User: What chemical problem does this site on the integron-associated effector binding protein domain-containing protein from Bacillales pose for an 81-residue minibinder?

Target: MKVREESLILQNVITVEEIIQHEEWFKPVLGLQRNLVNEDIYYTSPVVFKIEEIDNEPNFGKYTYYIGLNTPVELAEDAGFEQQDVVQIGPAIWVRCAEIDELDEAYELLENYAKERGWELEPAFYHVTFDLFDDVIMDVYAVVKGADIESWS

Starting binder: MKLKVGDEVFDVETQEDFDKFVKKVFGLEPDEDVKLMGNAFEKDGKYFVILFPYKNGYFKASAEVEVENRKDAEIVIKFLR

A model of the two together, with the target as the first chain:
């Protein structure tokens, strides 16, 4: 895995928050994608999620799911979704995980990368999901506090 | 391998071939780079990868790429940078 310095910005974002068991992270992803297809809403980004710890609940996390759309949509008042014009994940550093077992290594690599540079990371990591049939690849992003990191391309 | 977008078929063997393919499909300038994200899926016995080009705060329009088999979808995902 190789650390890269690049922010991620999502436009016209639908956001869903759920408290779920860690091993069930994929279920809201599938539900969100299915709901958008059923409503003929075209999404322009993969699903991104972050995980926040819950005190004394190591098997559960507060998951926030993000998906970018091509245009703002009107949501039913009780749909359970939030909308934001822009979600900025940055200034950030990121690594690609070829499989879920690499997540702990990815977190450690990002923390060590920041430590070597005297940077402090925000506590939550963002995960960009790439579906590969029965597998998933993830780009893991960490936001650098008060950074002046330049984007690379 | 053969990648199909709409009615066009492209021969892509190397990362360089794939980078040229991406620029053509998304109408990018020769010196323009984008981050690519993608999801592989199967529909009606055919295999696809949907590509999401991303540059400087914007996802561009996605493209649905047909591939010949699952292994080719895996190769396309490996070409994403």
């Amino acid at each position: 895995m190789k650390v890269r310095e690049e922010s991620l910005i999502l436009q016209n974002v639908i956001t869903v928050e759920e408290i779920i068991q860690h091993e069930e992270w994929f279920k809201p992803v599938l539900g969100l994608q299915r709901n958008l297809v059923n409503e003929d809403i075209y999404y322009t980004s993969p699903v991104v999620f972050k995980i926040e710890e819950i005190d004394n609940e190591p098997n559960f996390g507060k998951y926030t799911y993000y998906i970018g759309l091509n245009t703002p949509v009107e949501l039913a008042e009780d749909a359970g979704f939030e909308q934001q014009d822009v979600v900025q994940i940055g200034p950030a550093i990121w690594v690609r995980c070829a499989e879920i077992d690499e997540l702990d290594e990815a977190y450690e690599l990002l923390e060590n990368y920041a430590k070597e540079r005297g940077w402090e990371l925000e506590p939550a990591f963002y995960h960009v999901t790439f579906d590969l049939f029965d597998d998933v690849i993830m780009d893991v992003y960490a936001v650098v506090k008060g950074a002046d990191i330049e984007s690379w391309s | 391998m053969k990648l199909k977008v709409g009615d066009e078929v492209f021969d892509v063997e190397t990362q360089e071939d794939f980078d040229k393919f991406v620029k053509k499909v998304f109408g990018l300038e020769p010196d323009e780079d984008v981050k690519l994200m993608g999801n592989a899926f199967e529909k009606d016995g055919k295999y696809f990868v949907i590509l999401f080009p991303y540059k400087n705060g914007y996802f561009k329009a996605s493209a649905e790429v047909e591939v010949e088999n699952r292994k080719d979808a895996e190769i396309v995902i490996k070409f994403l940078r």

Model: The site is mostly strands and loops, where nonpolar side chains lie among charged ones and exposed backbone groups. A binder has to cover the greasy patches while leaving the polar groups a partner or access to water. All structures and binding outcomes here are computed predictions, not measurements.

User: Would M37I/K60Y hurt how this binder sticks to the target?

Model: No, the prediction is no real effect, so the start remains the running best. In binder strand 3, Ile37 keeps methionine's packing against target Pro46 and Phe130 but loses Val128. Loop position 60 only grazes target Thr44 with either side chain.

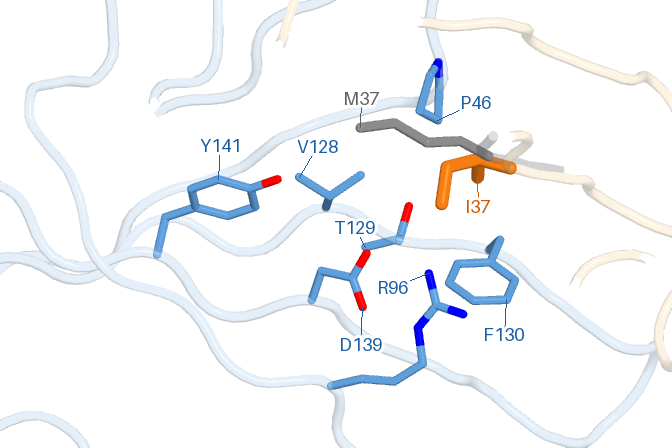
M37I is shown near target Pro46, Val128 and Phe130, with the old side chain gray, the new one orange and target residues blue. Here and below, any dashes link polar atoms that lie close in one sampled model; the text follows the consensus of the predictions, so the two can differ.

User: Suppose R70K is introduced. What happens to binding?

Model: Little change is predicted, and it is not kept. Arg70, in binder helix 2, rests against target Phe133 and forms a salt bridge with Asp134. Lysine retains only the packing, which suggests the bridge adds little here.

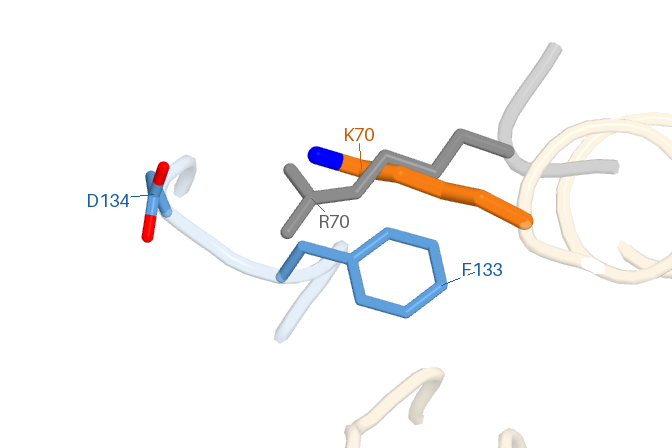
R70K is shown beside target Phe133 and Asp134.

User: What is your verdict on Y54L: a help, a hindrance or neither?

Model: A predicted help, and it becomes the running best. In binder strand 4, leucine still meets target Leu8 but gives up tyrosine's hydrogen bond to the target Ser7 backbone. Binder Met37 also loses target Pro46. These losses do not explain the gain.

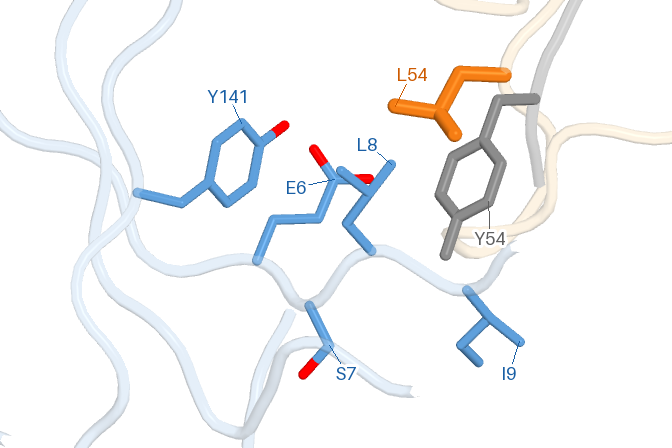
Y54L is shown with target Ser7, Leu8 and Tyr141.

User: In what direction, if any, does L80K move binding?

Model: Sharply upward in the prediction, so it joins Y54L in the running best. Leu80, in a binder loop, lies against target Phe130, whereas lysine finds no lasting target contact. Other contacts go too, including binder Lys35's salt bridge to target Asp139. Lysine may be more comfortable facing water, but the contacts leave the improvement unexplained.

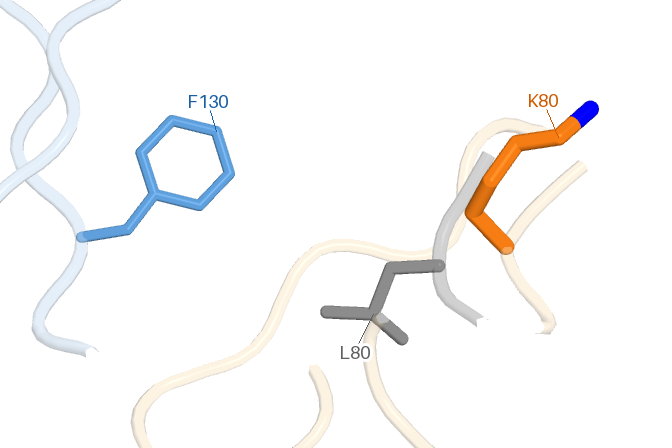
L80K is shown near target Phe130.

User: Would the reverse mutation L54Y hurt now?

Model: Yes, it is predicted to hurt badly, and Leu54 stays. The leucine only brushes target Leu8 and Tyr141, while tyrosine packs against Glu6 and Leu8 and regains the Ser7 backbone bond. However, binder Lys35 loses target Trp94, and binder Phe59 loses target Val128. Fitting the ring may come at a cost elsewhere.

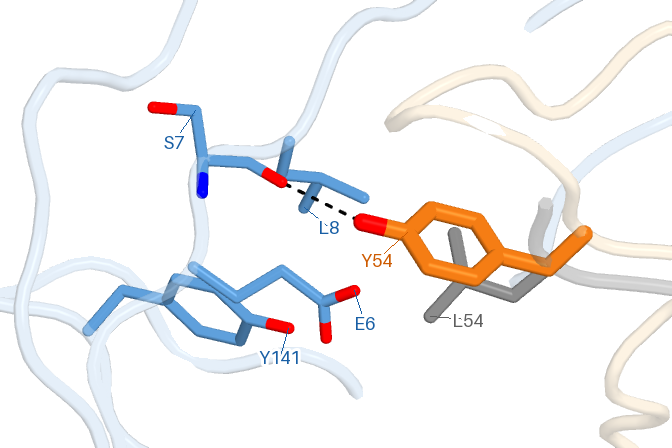
L54Y is shown among target Glu6, Ser7, Leu8 and Tyr141.

User: Suppose the binder carries Y58E. What happens?

Model: Binding is expected to weaken, so Tyr58 stays. At this binder loop position, both side chains contact target Ile9 and Gln11, and glutamate adds a hydrogen bond to Gln11. That bond may not repay the cost of taking a charge partly out of water. Binder Phe59 also loses target Val128.

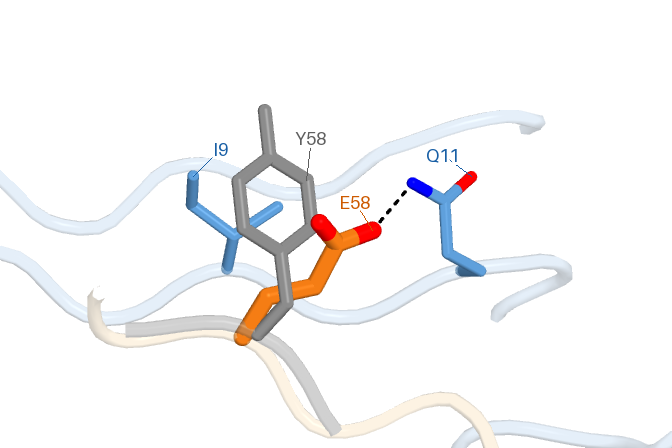
Y58E is shown with target Ile9 and Gln11.

User: Is A61N a help, a hindrance or neither?

Model: Neither, as modelled, and the running best is unchanged. Ala61, in a binder loop, just reaches target Thr44, while asparagine hydrogen-bonds to target Tyr42. Packing against target Trp94 and Val128 is lost elsewhere, perhaps offsetting the new bond.

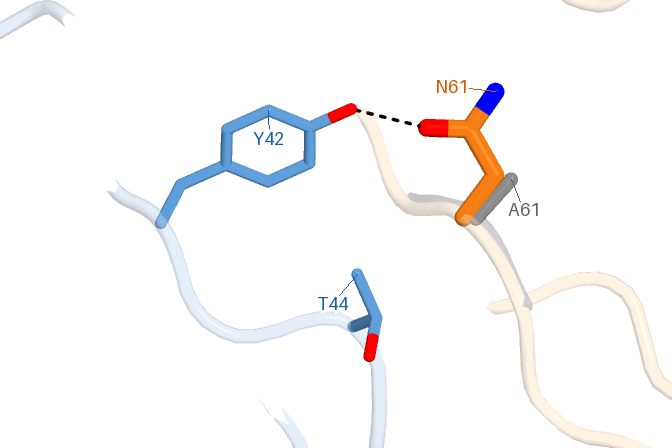
A61N is shown beside target Tyr42 and Thr44.

User: Which way, if any, does L54Y/F79K move binding?

Model: Downward, by prediction, and neither is kept. Binder Tyr54 replaces leucine's light contacts with packing against target Glu6 and a bond to the Ser7 backbone, while the Trp94 and Val128 contacts again disappear. Binder loop position 79 has no persistent target contact before or after. The setback is smaller than with L54Y alone, for no reason evident in the contacts.

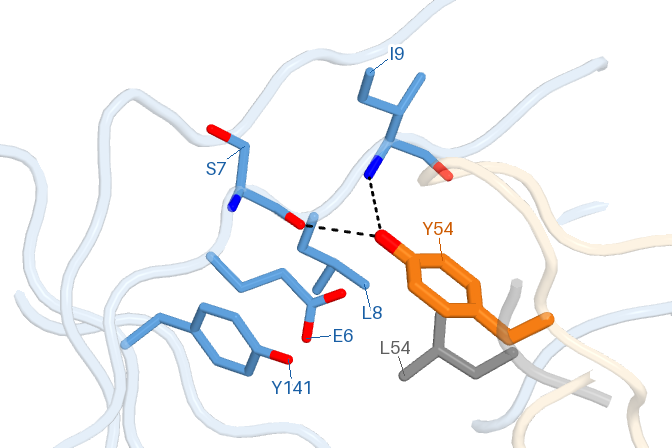
L54Y is shown near target Glu6, Ser7 and Leu8.

User: Would A61G hurt the binder's hold?

Model: Yes, a large loss is predicted, so Ala61 stays. Glycine skims target Thr44 much as alanine does. Binder Asn39 gains packing against target Asp131, and binder Phe59 loses target Val128. Glycine may loosen the loop, though these small contact changes hardly account for the drop.

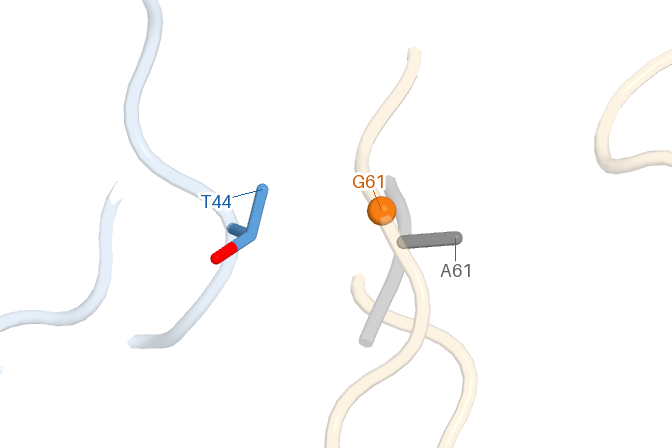
A61G is shown next to target Thr44.

User: Suppose S62F goes in. What becomes of binding?

Model: It is predicted to weaken greatly, and the variant is dropped. Ser62, in a binder loop, hydrogen-bonds to the target Tyr43 backbone. Phenylalanine cannot, and leans on Tyr42 instead. The binder shifts, and its Ala40 loses a backbone bond to target Phe133. A small polar side chain seems to suit this spot.

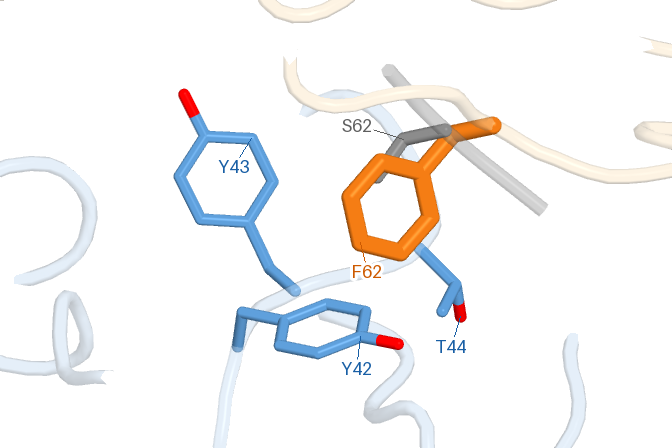
S62F is shown with target Tyr42, Tyr43 and Thr44.

User: Your verdict on F52Y/F59D: help, hindrance or neither?

Model: A severe predicted hindrance, so both phenylalanines stay. Phe52, in binder strand 4, covers target Tyr43 through Pro46. Binder loop residue Phe59 contacts target Leu8, Leu10, Ser45, Pro46 and Val128. The variant cannot be placed reliably on the target, so its contacts are unknown. A charge in that largely nonpolar patch is a plausible cause, but neither mutation is tried alone.

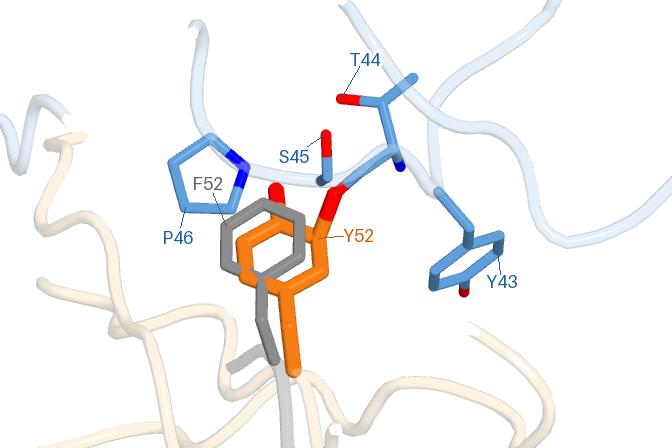
F52Y is shown beside target Tyr43, Thr44, Ser45 and Pro46.

User: In what direction, if any, does A40V take binding?

Model: Downward in the model, so Ala40 stays. From binder strand 3, it makes backbone-to-backbone hydrogen bonds with target Asp131 and Phe133 and nestles against Leu132 and Phe133. Valine keeps the packing but loses the Phe133 bond, perhaps because its branched side chain holds the backbones apart.

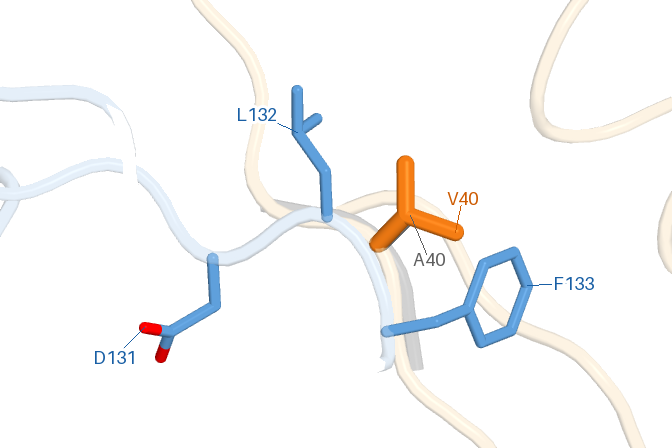
A40V is shown with target Asp131, Leu132 and Phe133.

User: Would G38I/G57T hurt?

Model: Yes, it is predicted to, and both glycines stay. In binder strand 3, position 38 goes from grazing target Phe130 and Asp131 to grazing Phe130 and Leu132. In the binder loop, Thr57 keeps the backbone bond to target Ile9 and adds contact with Ser7. Packing against target Trp94 and Val128 is lost elsewhere, and neither mutation can be singled out.

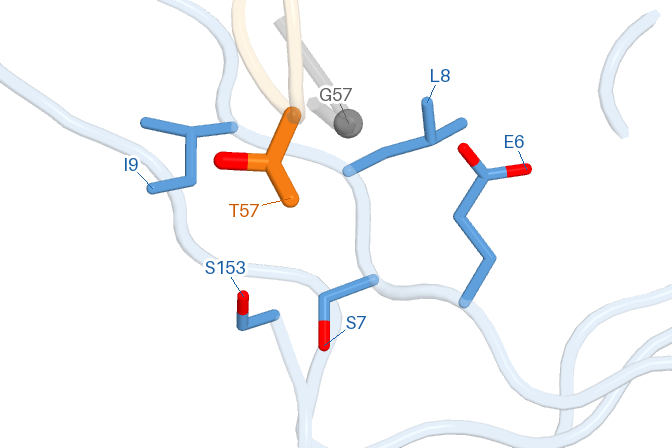
G57T is shown near target Ser7, Leu8 and Ile9.

User: Suppose F59W/A61Y is introduced. What follows?

Model: Much weaker binding is expected, so the running best stands. Binder Trp59 keeps phenylalanine's partners, and Tyr61 only brushes target Tyr42 and Thr44. Binder Lys35 gains polar bonds to target Asp139 and Tyr141, but binder Ala40 loses its backbone bond to target Phe133. The added bulk in the loop may disturb the fit farther away.

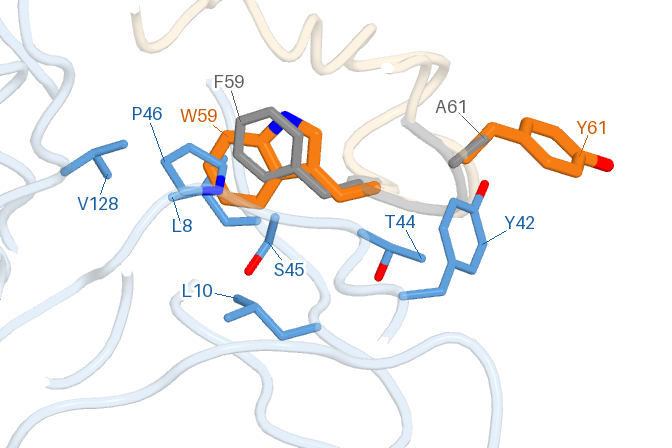
F59W/A61Y is shown among target Leu8, Leu10, Tyr42, Thr44 and Pro46.

User: Does R70L count as a help, a hindrance or neither?

Model: A major hindrance, as computed, and Arg70 stays. Both side chains pack against target Phe133, but with leucine, binder Ala40 loses its backbone bond to that residue. Since lysine is tolerated in the starting design, a long, positive side chain may suit this position near target Asp134.

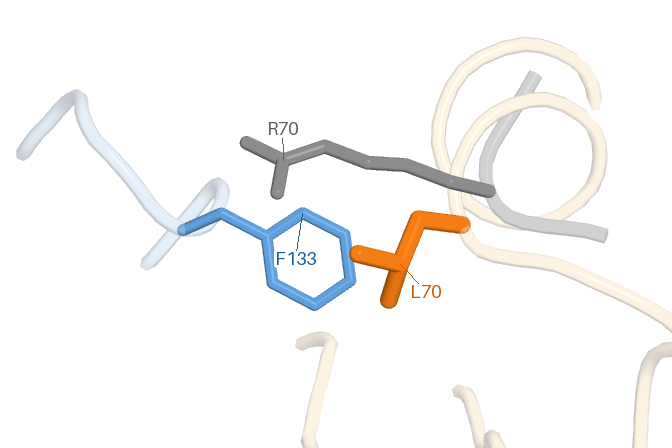
R70L is shown beside target Phe133.

User: Which way, if at all, does L54Y/A61G move binding?

Model: Upward, by prediction, making this the running best. The binder shifts, and Tyr54 replaces leucine's light contacts with packing against target Leu8 and Leu10 and a hydrogen bond to the Thr44 backbone. Gly61 no longer touches the target steadily. Binder Lys35 regains its salt bridge to target Asp139, while binder Phe59 leaves target Leu8 and binder Ala40 loses its bond to target Phe133.

Each mutation alone is predicted to be far worse in the same background, so the benefit belongs to the pair. Removing alanine's methyl group may permit an arrangement that pays off only when tyrosine is there to anchor it.

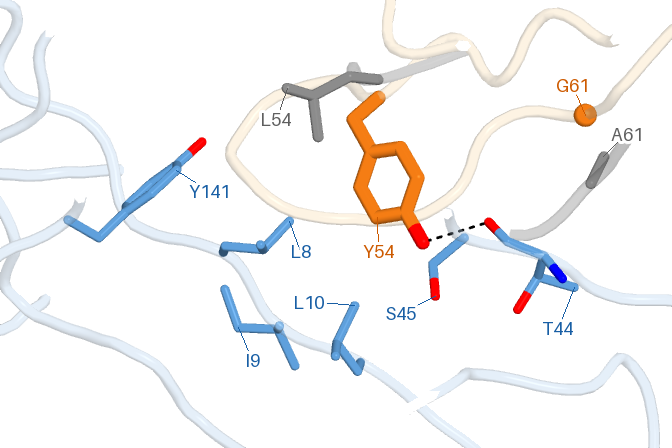
L54Y/A61G is shown with target Leu8, Leu10 and Thr44.

User: Which design is best overall?

Model: The one carrying A61G/L80K, with position 54 back at its original tyrosine. Its predicted binding is far better than the start's, and its interface is modelled with confidence.

Final binder: MKLKVGDEVFDVETQEDFDKFVKKVFGLEPDEDVKLMGNAFEKDGKYFVILFPYKNGYFKGSAEVEVENRKDAEIVIKFKR

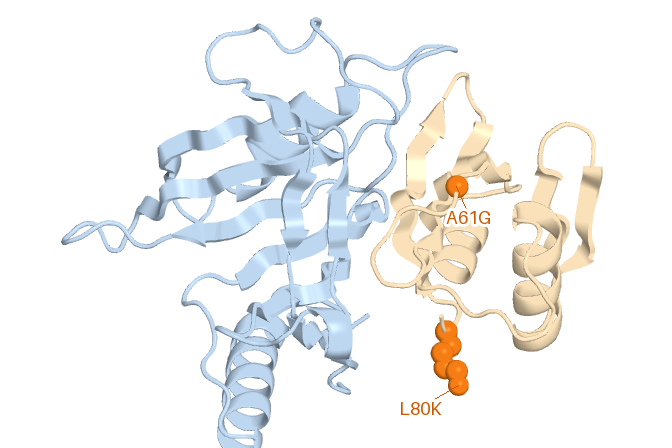
The whole final complex is shown with the target pale blue, the binder pale orange and the side chains that differ from the start as orange spheres.

User: What does this target want from a binder?

Model: The predictions favor nonpolar packing joined to hydrogen bonds with the target backbone. Along target Asp131 to Asp134, that means a small binder Ala40 for backbone pairing, binder Tyr47, Ala73 and Ile77 around target Leu132 and Phe133, and a long, positive side chain at binder position 70. Binder Met37 covers target Pro46 and Phe130, while binder Lys35 pairs with target Asp139. Across target Leu8 to Leu10 and Thr44 to Pro46, they favor aromatics at binder positions 52, 58 and 59, with Tyr54 accompanied by Gly61. At binder position 80, lysine is preferred to leucine.

They disfavor Val40, Glu58, Phe62 and Leu70 in the binder, along with the pairs F52Y/F59D, G38I/G57T and F59W/A61Y. An extra hydrogen bond does not reliably improve predicted binding, and positions 54 and 61 are best judged together.